Designing a minibinder for a Bacillota DUF2087 domain-containing protein

A phenylalanine juts from a helix of our target, a DUF2087 domain-containing protein from Bacillota. With a tyrosine on one side and a leucine on the other, it forms a hydrophobic patch ringed by charges. We compare a ranked series of variants of an 83-residue minibinder against this site. Every structure and outcome here is computed, and none has been confirmed by experiment.

The target sequence: MEQKLNIKRFLDDSGRITQLPQKQKVRYALLEYLAEKFEIDCSYTERDVNDICNKWHTFEDYFLLRRELVDNGLLCRERDDSIYWKVPINTKERKVNDEY

The starting binder: MKEYKELARIAQQFYNGNLPASDLLDYLEGFYGEYRKEILEDVPVMVKNIIKLARQYKAAPSSNLMWHIQIRAKYLVEYLEEQ

Folding the sequences together gives this model.
């Protein structure tokens, strides 16, 4: 059994994101894929986050991806220090709004 | 920074449905032409991407393009309000 989602249509051959999906469930799955590029127990500067986002997408909009990661609870950020870290999976997971 | 008040107002009007994408595009092209490009700050990057999408929308309207403009306008307003 595989749980591949329809995210492949939003990736190029190198695994970089080519656009964000409108469907929230698919968009969240794609953002989880992006979040996998970050390590648990690491702190990141805003520049570090931007660099990772830039490596993994094609449309020159690291800002969109960074905001989406935070808004969807996959990264946390300290307001004043611009320090980011990955949200542990077992904390509190907002169970999705099933579009399906 | 101080010139960002009007930018935030215009983006908010668009996001609220009170400004057409074509008017947003006209404003942003003027704004971007007066300010230095991307090299310096997050705002030029955000504005450049909205301009690109709004030009595509003007040439070939679609709900998908509108959504992509809307989500970025939302984040632009939020960012400017945090500053």
């Amino acid at each position: 059994m595989e749980q591949k989602l329809n995210i492949k249509r939003f990736l190029d051959d190198s695994g970089r994101i080519t656009q964000l999906p409108q469907k929230q469930k698919v968009r969240y799955a794609l953002l989880e894929y992006l979040a996998e590029k970050f390590e648990i127990d690491c702190s990141y500067t805003e520049r570090d986050v931007n660099d990772i986002c830039n490596k993994w997408h094609t449309f020159e909009d690291y800002f969109l991806l960074r905001r989406e990661l935070v808004d969807n609870g996959l990264l946390c950020r300290e307001r004043d220090d611009s320090i980011y870290w990955k949200v542990p999976i077992n904390t509190k997971e907002r169970k999705v709004n099933d579009e399906y | 920074m101080k010139e960002y008040k009007e930018l935030a107002r215009i983006a908010q009007q668009f996001y609220n449905g009170n400004l057409p994408a074509s008017d947003l595009l006209d404003y942003l092209e003027g704004f971007y032409g007066e300010y230095r490009k991307e090299i310096l700050e997050d705002v030029p990057v955000m504005v450049k991407n909205i301009i690109k999408l709004a030009r595509q929308y003007k040439a070939a309207p679609s709900s998908n393009l509108m959504w992509h403009i809307q989500i970025r306008a939302k984040y632009l307003v939020e960012y400017l309000e945090e500053q």

That phenylalanine is the target's F63, and two binder helices meet around it. From helix 3, D42, V45, M46 and N49 cover the target's E60 to F63, with D42 also pairing with target R66. Along helix 4, N64, W67 and H68 meet the target's L20 to Q22 loop, I71, R72 and Y75 gather on target L64, and Y79 rests against F63. Farther along, binder E78 and E82 face target arginines.

Each round is compared with the parent, meaning the best design so far. Edits always refer to the binder.

1. We begin with R72F, and predicted affinity decreases sharply. The arginine forms a salt bridge with target D61 while lying against target L64. Phenylalanine could offer hydrophobic contact but cannot pair with a carboxylate, which may be why the variant has no reliably predicted binding mode. The starting design remains the parent.

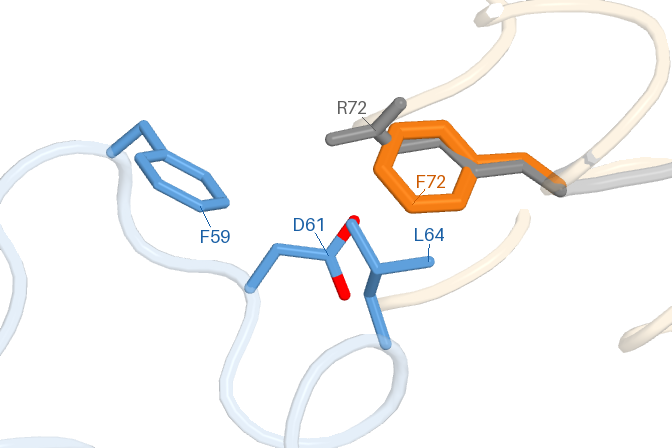
R72F is laid onto the parent's pose, with the old side chain gray, the new one orange, and target F59, D61 and L64 blue. The close-ups each come from a single predicted structure, whose polar contacts are dashed; the text counts only contacts that most of the models share.

2. Together, M46I, H68N and E78I are predicted to be advantageous. Isoleucine 46 takes over the methionine's contact with target F63. Asparagine 68 keeps a hydrogen bond to the backbone of target L20 but loses the histidine's packing there. The salt bridge from position 78 to target R67 goes, as does the bond from binder N64 to target Q22. These losses do not explain the gain, but all three edits carry forward.

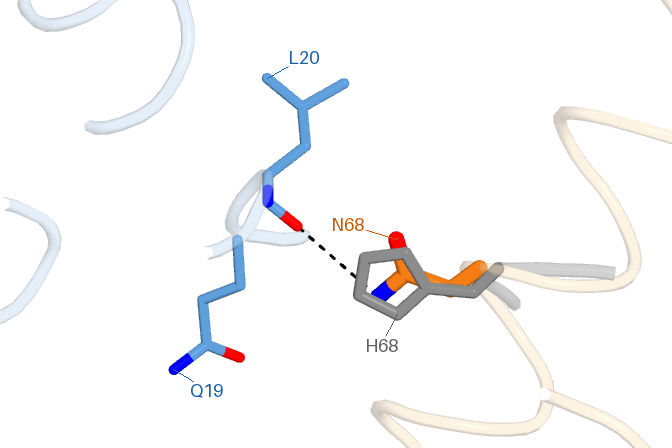
H68N is shown beside target Q19 and L20.

3. With I46S, L53V, N68Q and I78E, predicted affinity increases. The small serine still touches target F63, glutamine keeps the bond to the target's L20 backbone, and position 53 has no stable contact before or after. Glutamate 78 restores the salt bridge to target R67. Elsewhere, binder N64 regains target Q22 and binder Y75 picks up F63. The recovered charge pair plausibly contributes, though no edit is isolated. This becomes the parent.

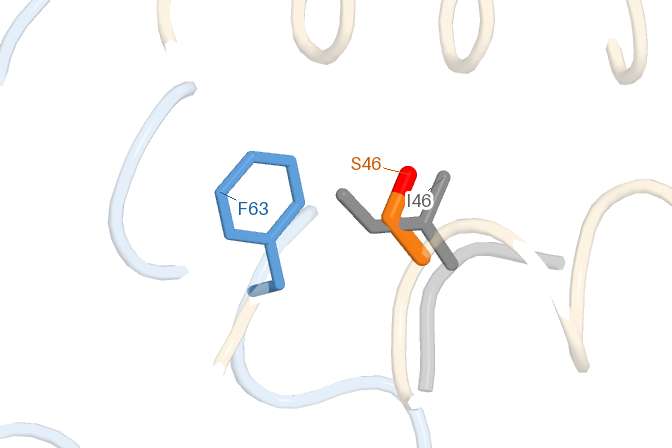
I46S is shown with target F63.

4. Y79Q is disfavored by the calculation. Glutamine still lies against target F63 and even adds a hydrogen bond to target R67. A broad aromatic ring probably covers the phenylalanine better than a flexible amide does, and an exposed hydrogen bond must compete with water. We keep the tyrosine.

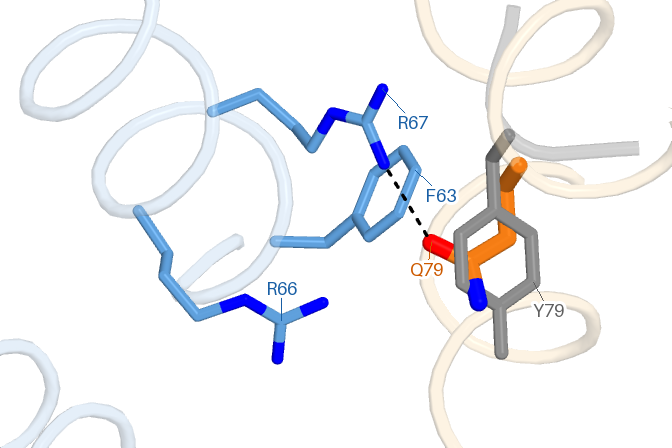
Y79Q appears with target F63, R66 and R67.

5. R72Y is expected to hurt badly. Where arginine engages target D61 and L64, the tyrosine variant cannot be placed on the target with confidence. Two aromatic replacements now fare alike, suggesting that this spot needs arginine's charge or flexible reach, and that a hydroxyl is no substitute. R72 stays.

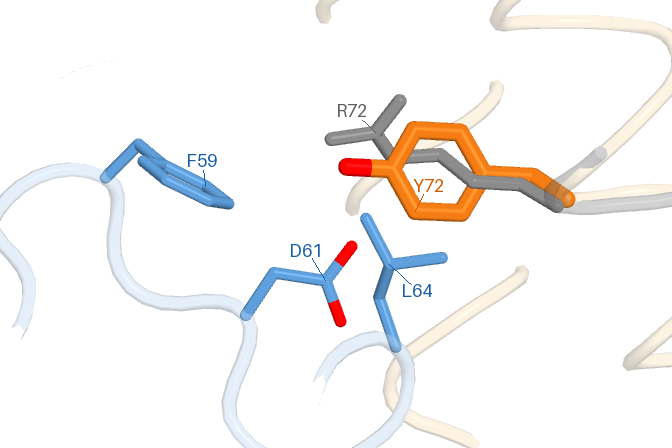
R72Y is overlaid on the parent's pose near target F59, D61 and L64.

6. P44R is favored by the calculation. Neither residue makes a lasting contact with the target, so the interface offers no direct explanation. Position 44 lies in helix 3, however, and proline lacks the backbone hydrogen that helices use for bonding. Replacing it may steady the segment carrying binder D42, V45 and S46, although the added charge could also matter. R44 joins the parent.

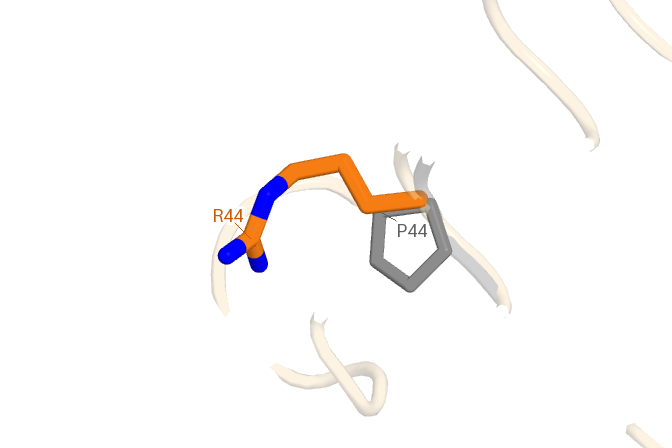
P44R is shown with no target residue near enough to draw.

7. The combination K48R, Q68W and L76D is predicted to be severely damaging. In the parent, K48 pairs with target E60, Q68 bonds to the target's L20 backbone, and L76 grazes target F63. The variant yields no dependable complex. Tryptophan might crowd the loop, or aspartate might be costly in a hydrophobic spot, but this round cannot separate the causes. None of the edits is kept.

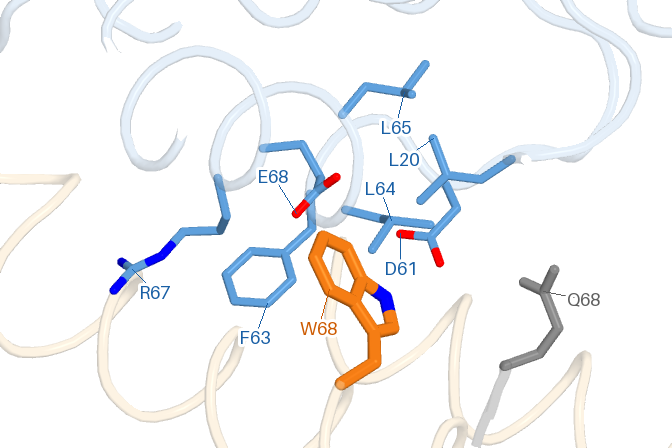
Q68W is laid onto the parent's pose among target L20, D61, F63, L64, L65, R67 and E68.

8. For N49Y, W67I and Y79D, predicted affinity decreases steeply. The parent's N49 bonds to the backbone of target E60, its W67 spreads across target L20, P21, Q22 and R27, and its Y79 covers target F63. After the edits, the binder's placement is uncertain. Removing two large rings while enlarging a small polar residue probably disturbs the fit in several places, and the parent stands.

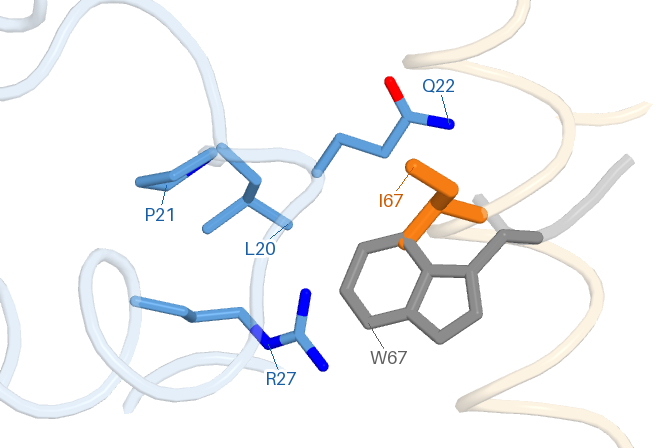
W67I is shown with target L20, P21, Q22 and R27.

9. On its own, K48R is predicted to be tolerated, with essentially no change. Lysine's salt bridge to target E60 gives way to a hydrogen bond from arginine to that residue's backbone. Either basic side chain seems to serve, which points toward Q68W, L76D or the combination as the trouble in round 7. The parent retains lysine.

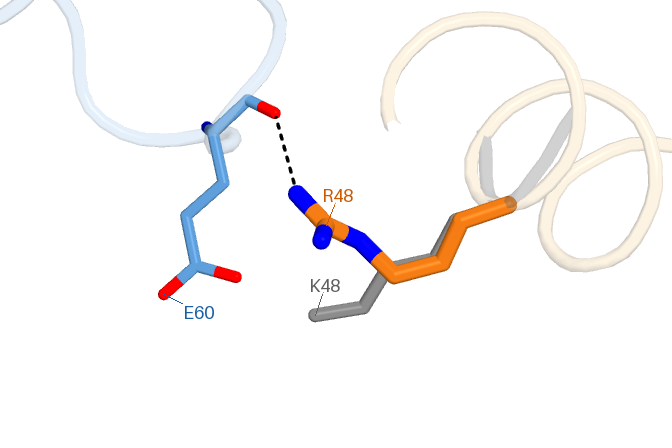
K48R appears beside target E60.

10. E41Q, K52R and Y79F leave predicted affinity about where it is. Glutamine 41 turns a glancing contact with target Y62 into packing and a hydrogen bond, and binder V45 gains target D61. Arginine 52, though, loses lysine's bond to the backbone of target F59. Phenylalanine 79 still meets target F63, so the tyrosine hydroxyl may be dispensable, unless gains and losses are cancelling. The parent is unchanged.

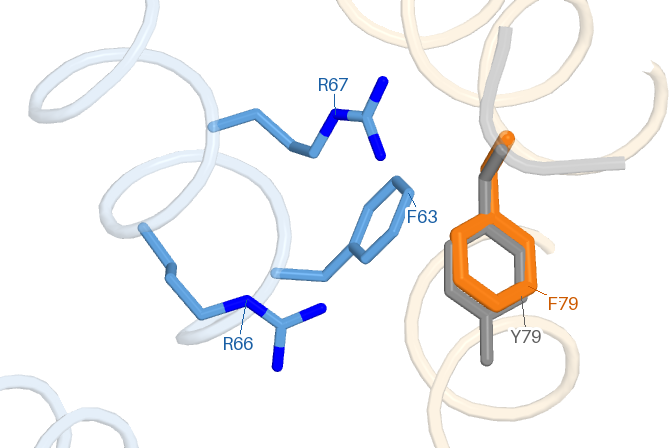
Y79F is shown with target F63, R66 and R67.

11. The calculation strongly disfavors the set I71Y, R72H, K74Y and Y75Q. This is the middle of helix 4, where I71 and R72 lie on target L64, and R72 and K74 pair with target D61 and D71 respectively. Binder Y75 nestles against the target helix and hydrogen-bonds to its E68 and D71. The variant sits differently, with none of the new residues holding a stable contact. The original group apparently sets the binder's position, and we keep it.

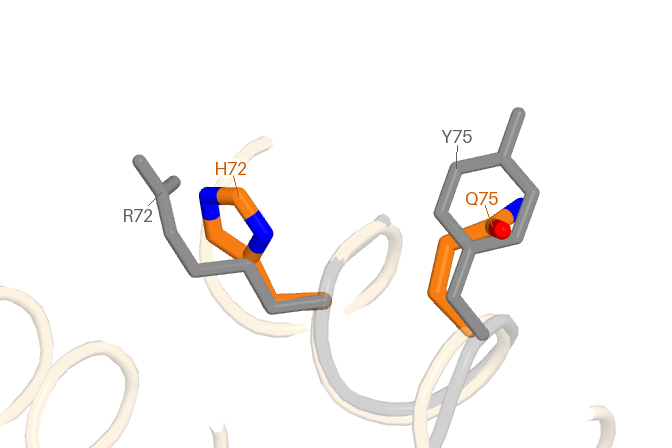
Y75Q and R72H are shown with the old binder laid onto the new pose and no target residue near enough to draw.

12. Q13K, E41S, V45N and N64D are expected neither to help nor to hurt overall. Position 13, in helix 1, stays out of contact. Serine 41 bonds through its backbone to target Y62, while asparagine 45 keeps valine's contact with Y62 and adds bonds to the target backbone at E60 and F63. Against that, aspartate 64 loses the bond to target Q22, and binder W67 slips off target L20. Gains on one helix may offset losses on the other, and nothing carries forward.

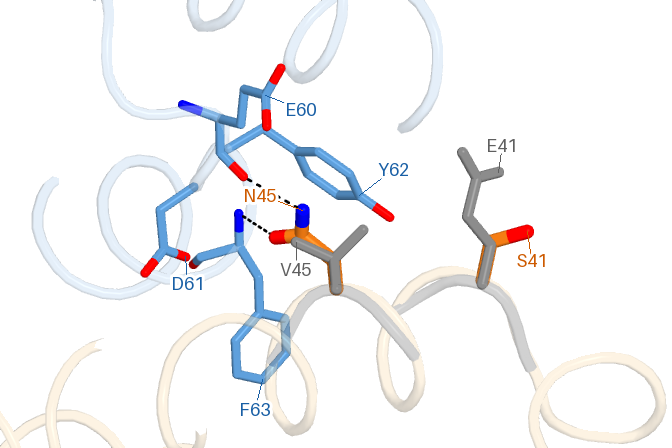
V45N and E41S appear with target E60, D61, Y62 and F63.

13. E41L, D42M and Y79V bring a large decrease in predicted affinity. Binder E41 only brushes target Y62, but D42 hydrogen-bonds to it, touches target F63 and pairs with target R66. Methionine would relieve the repulsion from nearby target E46, at the price of those polar bonds, and valine has much less reach toward F63 than tyrosine. No convincing complex emerges, perhaps because both helices lose their hold around F63. We stay with the parent.

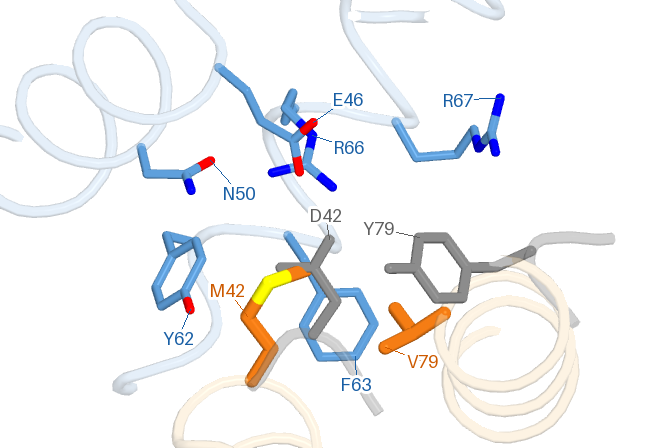
D42M and Y79V are shown with target E46, N50, Y62, F63, R66 and R67.

14. Q68Y is predicted to be tolerated, without a clear gain. Tyrosine preserves the hydrogen bond to the backbone of target L20 and adds packing there. Meanwhile binder W67 loses its own contact with L20, and binder N64 its bond to target Q22. A ring can fit here, seemingly at its neighbors' expense, and glutamine stays.

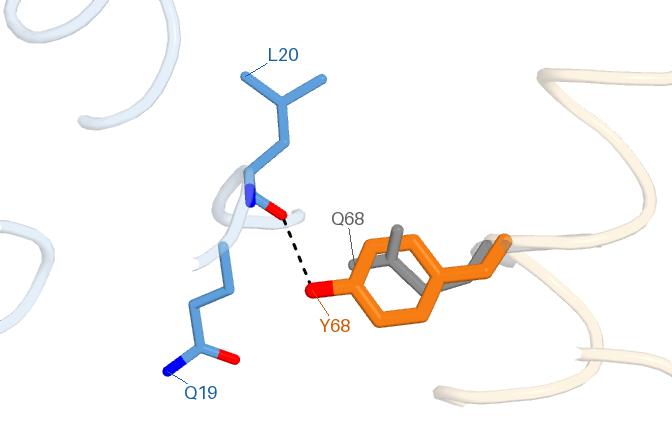
Q68Y appears beside target Q19 and L20.

15. Taken together, V45L, Q68I and Y79F are expected to hurt. Leucine 45 reaches target D61 as well as Y62, and phenylalanine 79 stays on target F63. Isoleucine 68, whose side chain cannot hydrogen-bond, lets go of target L20. Binder K52, N64 and I71 also lose their contacts with target F59, Q22 and L64 respectively. The missing bond to L20 is a plausible cause, though not an isolated one. The edits are dropped.

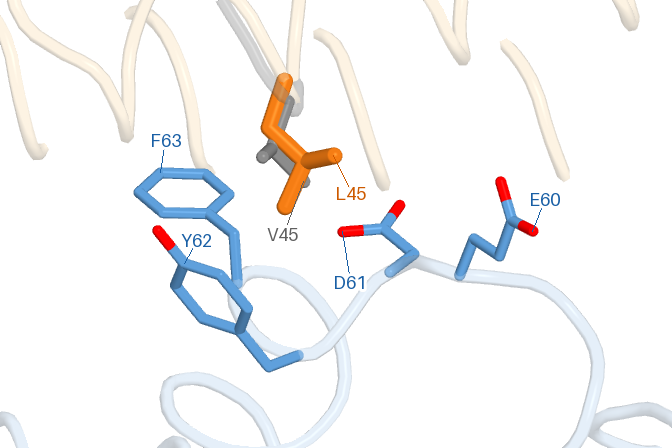
V45L is shown with target E60, D61, Y62 and F63.

16. With L76E, predicted affinity holds roughly steady. Leucine and glutamate both merely skim target F63, so there is little contact to lose. Negative charge at this position is therefore unlikely to explain round 7 alone, although aspartate is shorter and less suited to helices than glutamate. The parent keeps leucine.

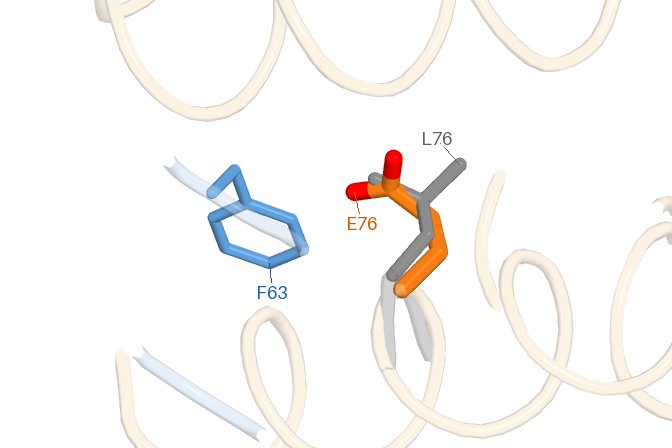
L76E appears near target F63.

17. K48M, K52M, Y79G and E82R are predicted to be highly damaging. The methionines give up the lysines' links to target E60 and F59, and glycine removes the ring that meets target F63. At position 82, salt bridges with target R67 and R77 are replaced by a positive charge close to both. Lost contacts and new repulsion probably compound each other, and the parent stands.

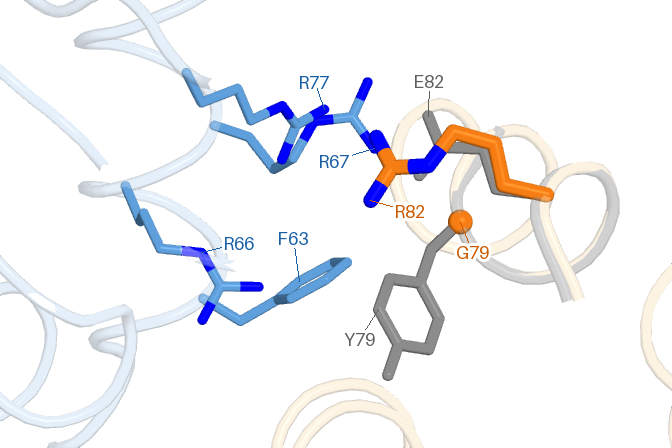
E82R and Y79G are shown with target F63, R66, R67 and R77.

18. The trio E41L, Q68I and Y75W is heavily disfavored by the calculation. In the parent, E41 is marginal at target Y62, Q68 bonds to target L20, and Y75 combines packing on target F63, L64 and R67 with hydrogen bonds to target E68 and D71. The variant has no trustworthy placement. Tryptophan is bulkier and lacks the hydroxyl, so it may fit poorly, but the other two edits also appear in earlier disfavored variants. None carries forward.

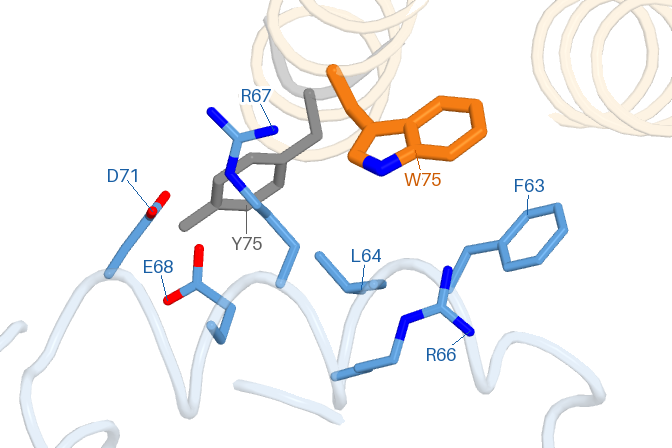
Y75W appears with target F63, L64, R66, R67, E68 and D71.

The best design overall is the parent from round 6. It differs from the start by P44R, M46S, L53V and H68Q, and its predicted affinity is far higher, with a confidently modelled interface.

Its sequence: MKEYKELARIAQQFYNGNLPASDLLDYLEGFYGEYRKEILEDVRVSVKNIIKVARQYKAAPSSNLMWQIQIRAKYLVEYLEEQ

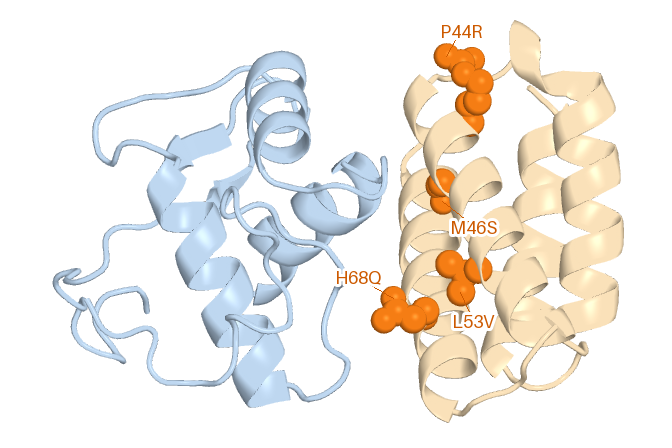
The whole final complex shows the target in pale blue, the binder in pale orange, and side chains that differ from the start as orange spheres.

So what does this target want? The predictions favor hydrophobic cover over its F63 and L64, surrounded by matching charges. Single edits make the clearest case for arginine at binder position 72, facing target D61, and an aromatic ring at 79, against F63. They also favor arginine over proline at 44, possibly for the sake of the helix.

Contacts and grouped edits suggest the rest. On helix 4, the predictions favor tryptophan at 67 and a hydrogen-bond donor at 68 for the target's L20 loop, isoleucine at 71 on target L64, lysine at 74 for target D71, and tyrosine at 75 to pack and bond at once. Glutamates at 78 and 82 answer target R67, with 82 also reaching target R77. On helix 3, they favor aspartate at 42 for target Y62 and R66, a basic residue at 48 for target E60, and donors at 49 and 52 for the neighboring target backbone. Binder positions 41, 45, 46 and 76 appear more forgiving.

The calculation disfavors phenylalanine or tyrosine at 72 and glutamine at 79. It also disfavors combinations that strip the ring from 79, put isoleucine at 68, replace binder D42, W67 or Y75, or point a positive charge at the target's arginines.